Researcher: The target is a DUF4406 domain-containing protein from Actinomyces, and the binder is a nanobody. Residue numbers simply count along each chain, not by an antibody scheme.
Target sequence: MRLYIAGPITGTDDFQAAFSNAAKDLREAGYDVRNPAAISPDAAMEKRRPRDTSWQMWMRVTTAMLATCDGVALLPGWRASRGAMVEADWAEAIGLPVMEIDDWLEERRYA
Starting nanobody: EVQLVESGGGVVQPGGSLRLSCVASRIDISFRTMAWYRQTPGNQRDWLATISGGGYERYADSVKGRFTVSRDNAKNTVYLQMNSLRPEDTALYYCRDLIYGYWGQGTLVTVSS

Predicted structure:
């Protein structure tokens, strides 16, 4: 089962550590993980359209990653993140499971 | 106020069946990931089953093959069909909204000979 990690990036100090720690915990629990915070800025810039803002470029790239996933793991503070709210809504609209990271980890304790 | 209301609990003999319902009010759970839990006295709540908005189902090993989670989005309702019940299944059963974190009040299931 492949999980996409959604949470605040813009305006969040040390967001890469939060995403990396979440990815580590989920992988140790046996999930396959896609971490959007690990996408190389250079790789994202290669796909940037001429009129995209930085936010539009990142949303295109991260949405493409999300589309390959089976569910969404939400980091703390996700409700304050415009990008995470869009990603959660998109995943729910196509019927994917969406829950906080601790709930994903809890399910593994009983599975 | 937001409410999740479980029903369908009762007393049943070992090997029997029950169907629990969880009806939501003042919150639309149609596309939400929902779960069932149970609790015995002195213990924390144990996860049993999760259902996504699209109907992806996951089960704890202790209930896999015996319990089935389902939903009726038109009725804003989630169900737990419990078959082949055992005395160890005696507990207070809760539904939960995993996005907003709401809990129901619980419905009691007693399995005894």
């Amino acid at each position: 089962m492949r999980l996409y990690i959604a949470g605040p990036i813009t305006g969040t100090d040390d967001f890469q550590a939060a995403f990396s720690n979440a990815a580590k915990d989920l992988r140790e629990a046996g999930y396959d993980v896609r971490n959007p915070a690990a996408i190389s800025p250079d790789a994202a810039m290669e796909k940037r359209r001429p009129r995209d803002t930085s936010w539009q470029m990142w949303m295109r790239v991260t949405t493409a990653m999300l589309a390959t996933c089976d569910g969404v793991a939400l980091l703390p503070g996700w409700r304050a993140s415009r990008g995470a709210m869009v990603e959660a809504d998109w995943a729910e609209a196509i019927g994917l499971p969406v829950m906080e990271i601790d709930d994903w980890l809890e399910e593994r304790r009983y599975a | 106020e937001v409410q999740l209301v479980e029903s369908g609990g009762g007393v049943v003999q070992p090997g029997g069946s029950l169907r629990l319902s969880c009806v939501a009010s003042r919150i639309d759970i149609s596309f939400r990931t929902m779960a069932w839990y149970r609790q015995t006295p002195g213990n924390q709540r144990d996860w049993l089953a999760t259902i996504s908005g699209g109907g992806y189902e996951r089960y704890a090993d202790s209930v896999k093959g015996r319990f089935t989670v389902s939903r009726d989005n038109a009725k804003n309702t989630v169900y737990l069909q419990m078959n082949s019940l055992r005395p160890e299944d005696t507990a207070l059963y809760y539904c939960r909204d995993l996005i907003y974190g709401y809990w129901g009040q619980g419905t009691l299931v007693t399995v005894s000979s």
How does the starting design sit on the target?

Modeller: One caution first: no laboratory affinities support any of this, and the structures and the outcomes are all computed. In the model, all three CDRs and some framework residues touch the target. In CDR1, R32 forms a salt bridge with the target's E92, while T33 rests against P97 and hydrogen-bonds to the backbone of V98. In CDR2, T50 hydrogen-bonds to E107, S52 to the backbone of G95, and R58 forms a salt bridge with E107. G54 pairs with G95, backbone to backbone. In the framework, D46 and W47 lie against Y110, and D61 pairs with its backbone. In CDR3, R96 forms a salt bridge with D103, L98 covers M99, and I99 sits on W78 and V98. The target surface is therefore mixed: a greasy patch around W78, V98 and M99, with many acids nearby.

Researcher: The first step makes three swaps in the starting design, which is the parent for now: R32Y and G53T in CDR1 and CDR2, and L98I in CDR3. What happens?

Modeller: The trio is predicted to bind much more weakly, so the parent stays. R32 gives up its charge, and with it the salt bridge to E92. G53 only grazes G95 before the swap, and L98 exchanges one greasy side chain for another of similar size. The model finds no dependable pose for the variant, so its new contacts can't be read, and the loss can't be pinned on any one swap.

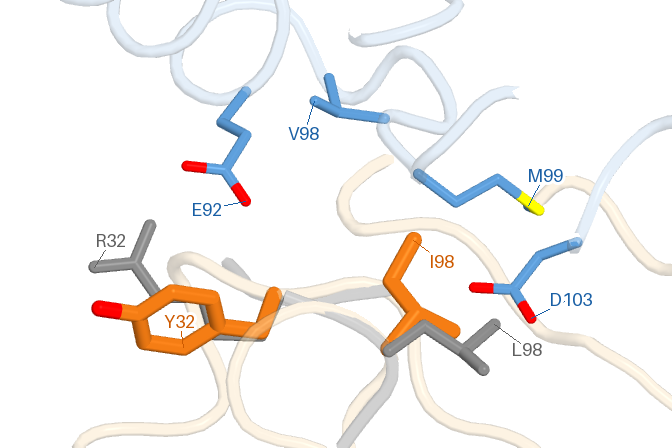
R32Y and L98I laid onto the earlier design's pose, near target residues E92, V98, M99 and D103; the old side chains are gray, the new ones orange and the target's residues blue. In every panel, a dashed line is a polar contact in that particular model; some don't hold up in repeat predictions, and the text doesn't count them.

Researcher: Next, a single swap in CDR1 of the same parent: F31H.

Modeller: This one is predicted to be severely damaging, and it is not kept. F31 does little in the parent beyond grazing E92, and the variant has no pose firm enough to interpret. The contacts don't explain so large a drop.

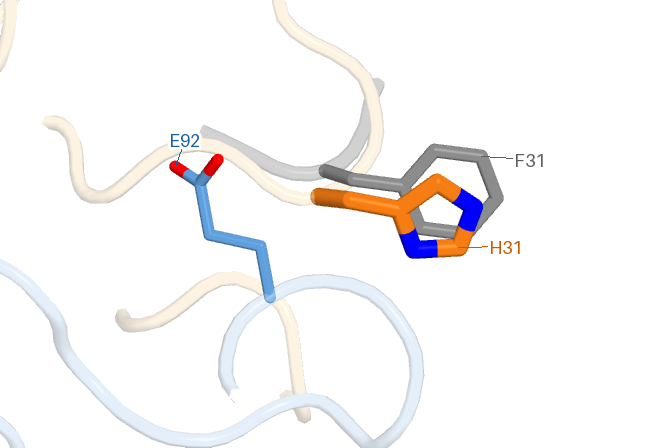
F31H laid onto the earlier design's pose, near target residue E92.

Researcher: Now CDR3, with G101K on the starting design.

Modeller: G101K is predicted to bind more tightly, and it becomes the new parent. G101 has no steady contact with the target. K101 lies along E100 and forms salt bridges with E100 and D103. A positive side chain placed between two acids probably accounts for the gain. Framework residue Y37 also picks up a hydrogen bond to E106.

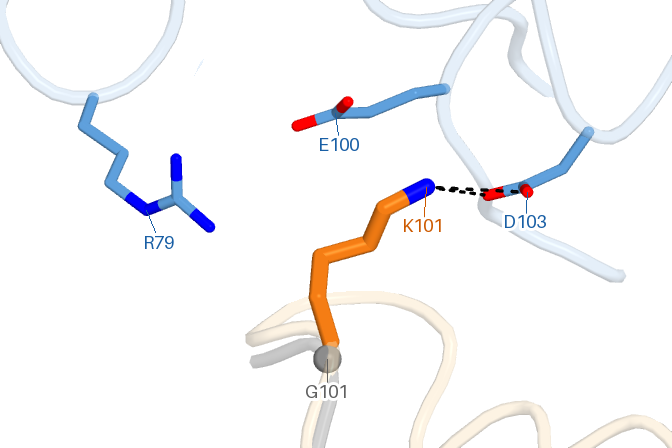
G101K, near target residues R79, E100 and D103.

Researcher: On that parent, a step with three swaps: F31E in CDR1, G53D in CDR2 and I99V in CDR3.

Modeller: Together they are predicted to be severely damaging, and the parent is unchanged. F31 and G53 each make only slight contact beforehand, with E92 and G95. I99 does more, covering W78 and V98 while its backbone hydrogen-bonds to R79. The variant's pose is too uncertain to read. Two new negative charges facing an acidic surface may well hurt, but the step doesn't separate them from the trimmed side chain at 99.

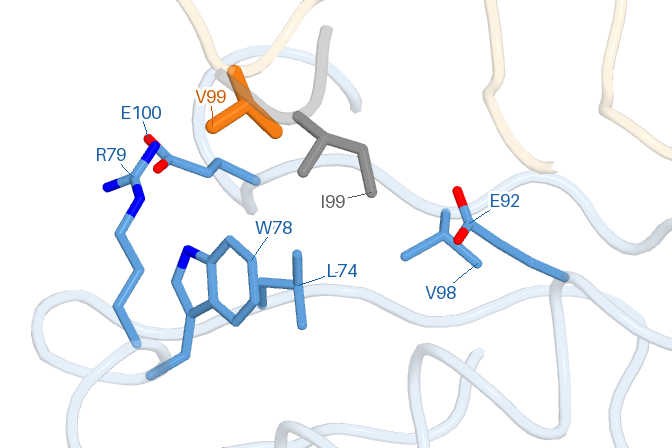
I99V laid onto the earlier design's pose, near target residues L74, W78, R79, E92, V98 and E100.

Researcher: Another triple on the same parent: R32Y in CDR1, Y56H in CDR2 and L98A in CDR3.

Modeller: The prediction is much weaker binding, so these swaps are dropped. This time the contacts are readable. Y32 settles against E92, which R32 only brushes in this parent. H56 loses Y56's hold on G95 and L96 and merely grazes P97. A98 is too small to cover M99 as L98 does. Elsewhere, T33 leaves P97, Y37 loses its hydrogen bond to E106, and I99 comes off V98. Shrinking two contact side chains at once plausibly loosens the interface, though the shares can't be divided.

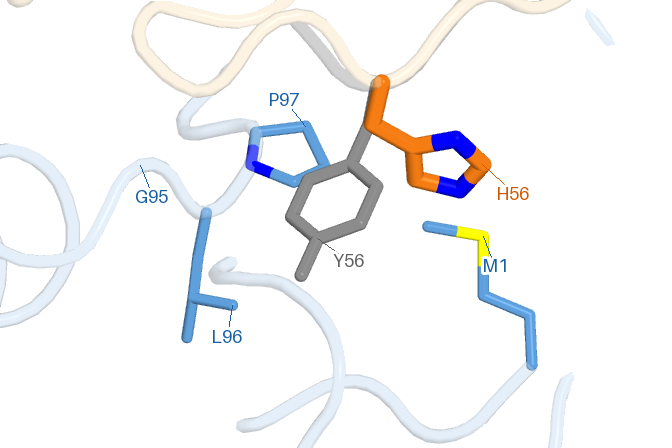
Y56H, near target residues M1, G95, L96 and P97.

Researcher: Then R32S alone, in CDR1.

Modeller: R32S is predicted to be tolerated, with no real change, and the parent carries on as it is. Like R32 in this parent, S32 just grazes E92. F31 moves onto E92 while T33 lets go of P97. Since R32 contributes so little here, losing its charge probably costs little.

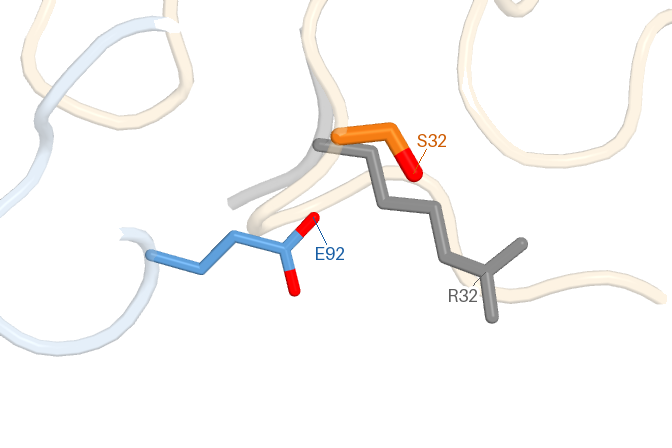
R32S, near target residue E92.

Researcher: The next step turns to CDR2, with S52Y.

Modeller: S52Y is predicted to bind far more weakly and goes no further. S52 is a small side chain that rests on P97 and hydrogen-bonds to the backbone of G95. No reliable pose emerges with tyrosine there. The likely trouble is bulk, in a place where a small polar group already fits.

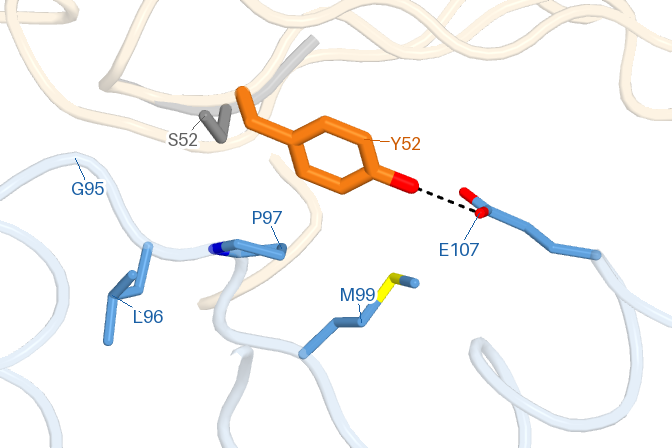
S52Y, near target residues G95, L96, P97, M99 and E107.

Researcher: Staying in CDR2, what about T50N?

Modeller: It is predicted to be badly damaging, and the parent holds. T50 hydrogen-bonds to the target's E107. Asparagine is also polar and not much larger, yet the model can't place the variant with confidence. The contacts alone don't say why so modest a swap costs so much.

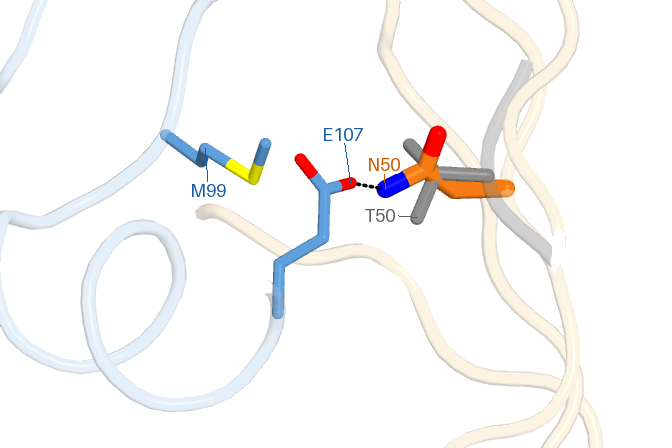
T50N, near target residues M99 and E107.

Researcher: Three CDR2 swaps at once, then: T50L, S52R and G53N.

Modeller: The set is predicted to bind much more weakly, and none of it is carried forward. Leucine can't replace T50's side-chain hydrogen bond to E107. Arginine is far larger than the serine that bonds to the backbone of G95 and rests on P97. G53 contributes only a light touch on G95. The variant has no trustworthy pose, and the three effects remain tangled.

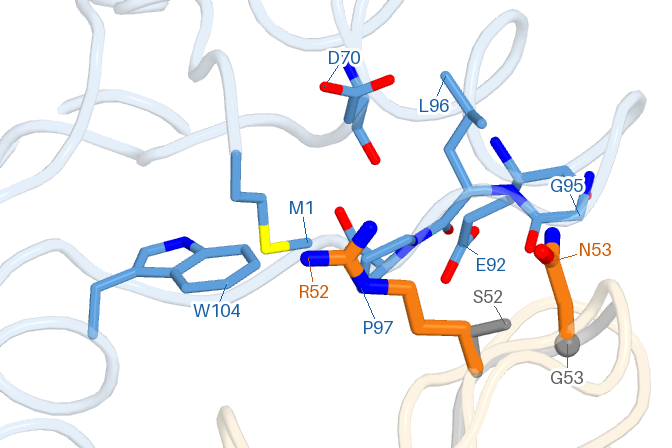
S52R and G53N laid onto the earlier design's pose, near target residues M1, D70, E92, G95, L96, P97 and W104.

Researcher: Back to CDR1 with a single swap, T33L.

Modeller: T33L is predicted to be strongly damaging, so T33 remains in the parent. That threonine does two jobs: it rests against P97, and its side chain hydrogen-bonds to the backbone of V98. Leucine could offer greasy contact but not the hydrogen bond, which is a reasonable guess at the cause. The variant's own pose is too unsure to confirm it.

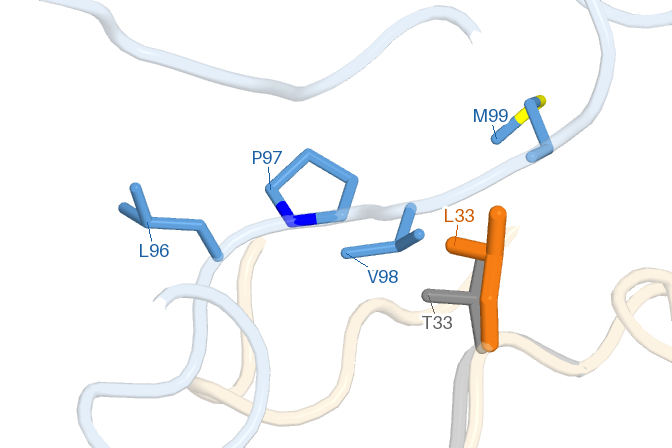
T33L laid onto the earlier design's pose, near target residues L96, P97, V98 and M99.

Researcher: And T33F at the same position?

Modeller: That swap, too, is predicted to bind far more weakly, and it is set aside. Phenylalanine is bulky and has no polar group to replace threonine's bond to the backbone of V98. Again, the model doesn't commit to a pose. The lost polarity noted for leucine fits here as well, perhaps with size adding to it.

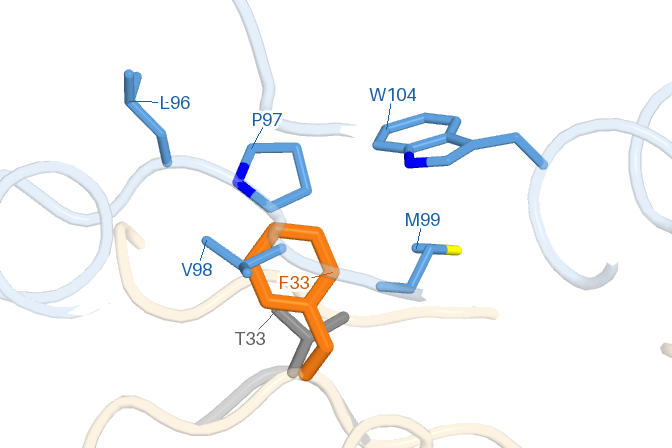
T33F laid onto the earlier design's pose, near target residues L96, P97, V98, M99 and W104.

Researcher: The following step is G54S, in CDR2.

Modeller: G54S is predicted to bind more weakly, a plain loss but not a collapse, and the parent keeps its glycine. On paper the contacts improve. The backbone pairing with G95 survives, and S54 adds a side-chain hydrogen bond to G95's backbone and lies against that residue. The contacts therefore don't explain the result, and it is a useful reminder that more contacts need not mean a better prediction.

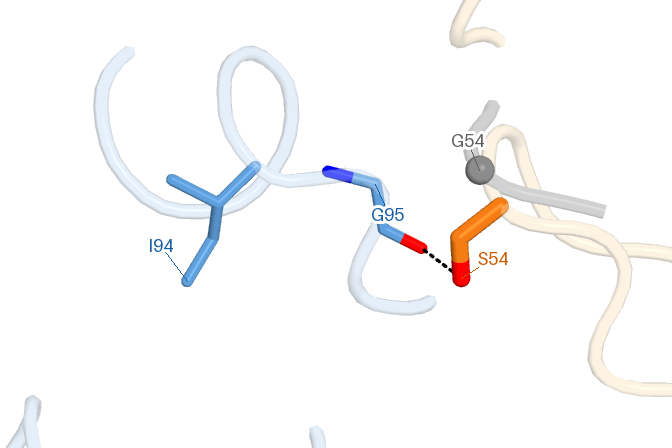
G54S, near target residues I94 and G95.

Researcher: Now K101S, in CDR3.

Modeller: This is predicted to be severely damaging, and K101 stays. In the parent, K101 forms salt bridges with E100 and D103. Serine is short and uncharged, so it can form neither, and no dependable pose appears. The result agrees with the earlier G101K step: a positive charge seems to matter here.

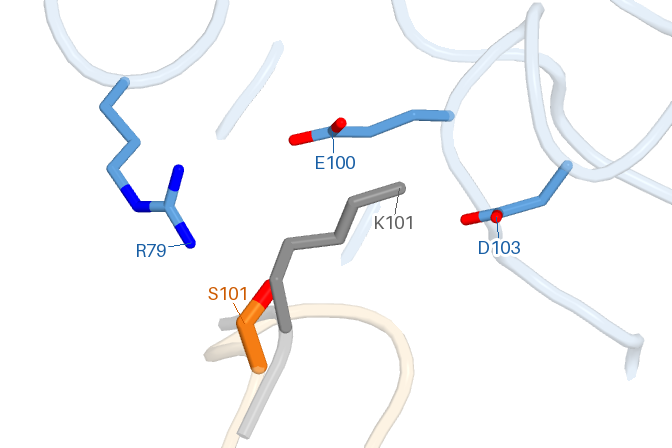
K101S, near target residues R79, E100 and D103.

Researcher: Also in CDR3, L98K.

Modeller: L98K is predicted to bind more tightly, and it joins G101K in the new parent. L98 covers M99. K98 still does so, also lies against D103, and forms salt bridges with D103 and E106. Keeping the greasy contact while adding a charge that suits the acids is the probable advantage. Elsewhere, F31 settles on E92 and T33 loses its contact with P97.

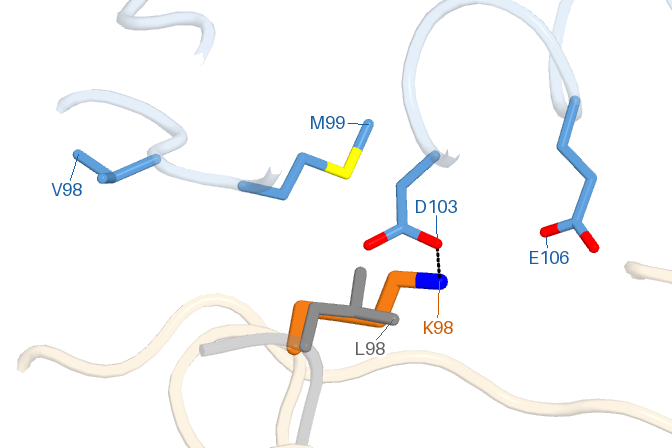
L98K, near target residues V98, M99, D103 and E106.

Researcher: With that parent, the step is R32F in CDR1.

Modeller: R32F is predicted to be tolerated, about level with the parent, which is left as it stands. In this parent R32 does form a salt bridge with E92, and F32 only grazes that acid. I99 moves onto E92 as well. As with R32S, the charge at 32 appears dispensable.

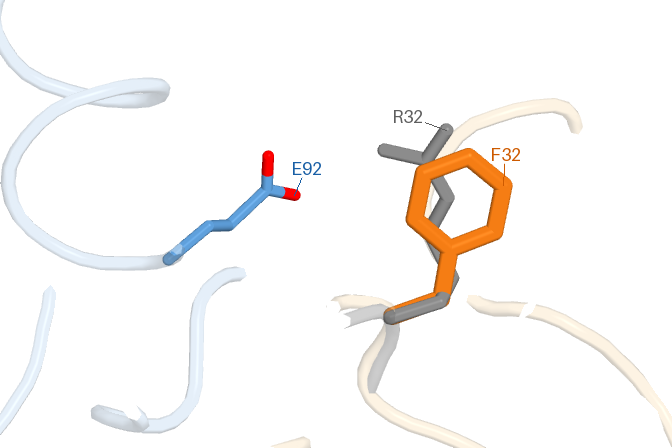
R32F, near target residue E92.

Researcher: Next comes S52R by itself, in CDR2.

Modeller: It is predicted to be severely damaging, and the parent keeps S52. The serine's hydrogen bond to the backbone of G95 and its contact with P97 are what's at stake, and the variant yields no pose to trust. Arginine's charge might seem welcome near so many acids, but its size is probably too much at this spot, as with tyrosine.

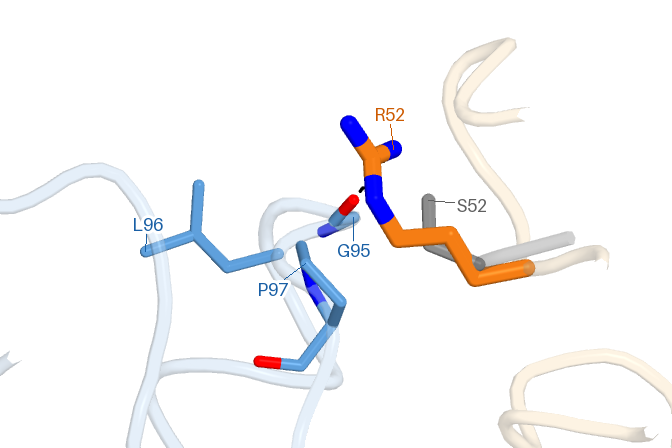
S52R, near target residues G95, L96 and P97.

Researcher: Three swaps again: R32A in CDR1, with I99L and Y100R in CDR3.

Modeller: The trio is predicted to bind more tightly, and all three swaps enter the new parent. A32 gives up the salt bridge with E92, but R100 now forms one with the same acid, where Y100 only brushed R79. L99 keeps W78, V98 and the backbone hydrogen bond to R79, and adds L74. K98 exchanges its salt bridge with D103 for one with E107, and T33 gains P97 and M99. W47 loses contact with E106, and Y56 with G95. Moving the positive charge from 32 to 100 may help, but no single swap can claim the gain.

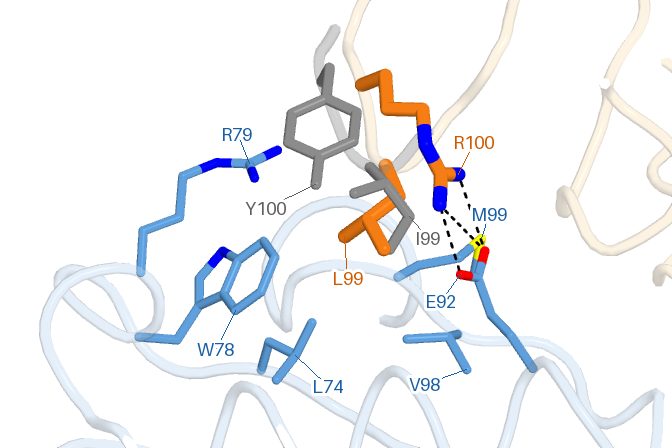
I99L and Y100R, near target residues L74, W78, R79, E92, V98 and M99.

Researcher: On this parent, F31P in CDR1.

Modeller: F31P is predicted to be tolerated, with no meaningful change, so the parent isn't replaced. F31 lies against E92 and A93; P31 keeps E92 and loses A93. An aromatic ring is evidently not essential here, which leaves the F31H result still unexplained.

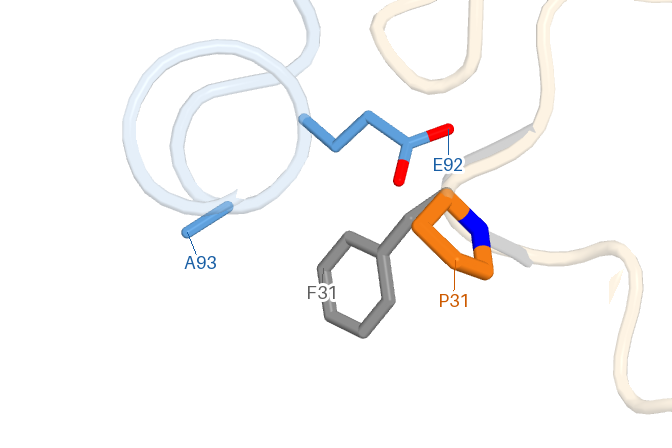
F31P, near target residues E92 and A93.

Researcher: And S52H, in CDR2?

Modeller: S52H is predicted to bind more weakly, plainly though not drastically, and the parent stands. H52 reaches P97 and M99 but loses the hydrogen bond to the backbone of G95. Around it, F31 comes off E92 and A93, and T33 off P97, while W47 gains A111 and Y56 gains M1 and P97. The larger ring probably disturbs a fit that serine allows.

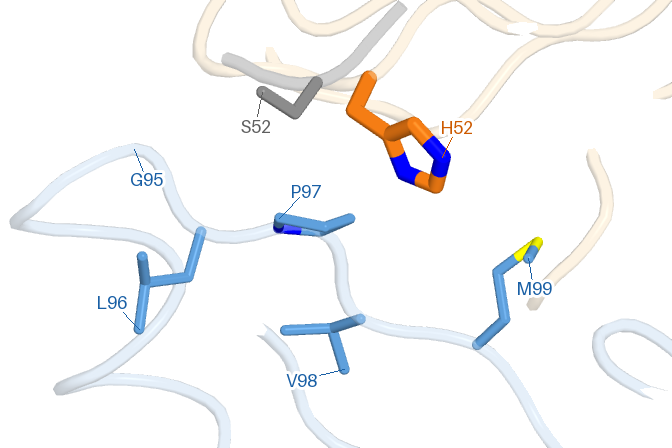
S52H, near target residues G95, L96, P97, V98 and M99.

Researcher: Which design is best overall, and what does it carry?

Modeller: The best is the current parent, with R32A, L98K, I99L, Y100R and G101K. It is predicted to bind far more tightly than the starting design.
Best design: EVQLVESGGGVVQPGGSLRLSCVASRIDISFATMAWYRQTPGNQRDWLATISGGGYERYADSVKGRFTVSRDNAKNTVYLQMNSLRPEDTALYYCRDKLRKYWGQGTLVTVSS
Its modelled interface is confident. K98 bridges to E106 and E107, R100 to E92, and K101 to E100, while L99 fills the greasy patch.

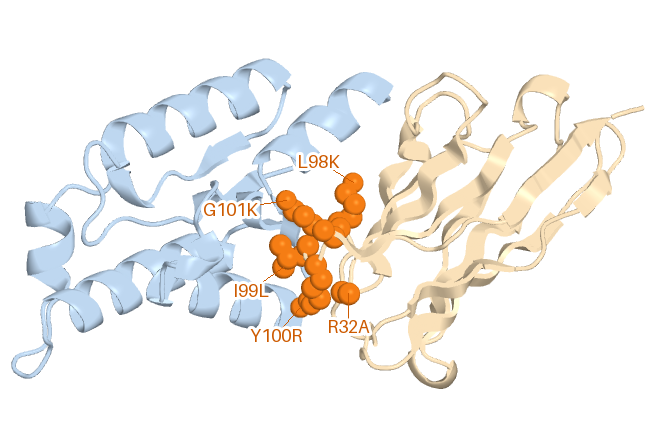
The whole final complex, with the target pale blue, the binder pale orange, and the side chains that differ from the start shown as orange spheres.

Researcher: So what does this target want from a binder?

Modeller: The predictions favor positive side chains in CDR3, facing the target's acids. Lysine at 98 and at 101 each helps as a single swap, and taking K101 away is costly. Arginine at 100 looks promising, but it is only tested alongside other swaps. Position 99 wants a greasy side chain for L74, W78 and V98; leucine appears in a winning set and valine in a losing one, so neither is proven alone.

CDR1 and CDR2 call for restraint. T33 should stay small and able to hydrogen-bond, since leucine and phenylalanine both fail. S52 should stay small and polar: tyrosine, arginine and histidine all lose ground, histidine the least. T50 is best left alone, as even asparagine is costly, and G54 is better as glycine.

Position 32 is forgiving. Serine and phenylalanine are tolerated there, alanine sits in a winning set, and tyrosine appears only in losing sets. Position 31 is harder to read, since proline is tolerated and histidine is not.

Things to avoid, then, are bulk at 33 and 52, loss of the positive charge at 101, and probably new acids facing this acidic surface, though that last point rests on one mixed step.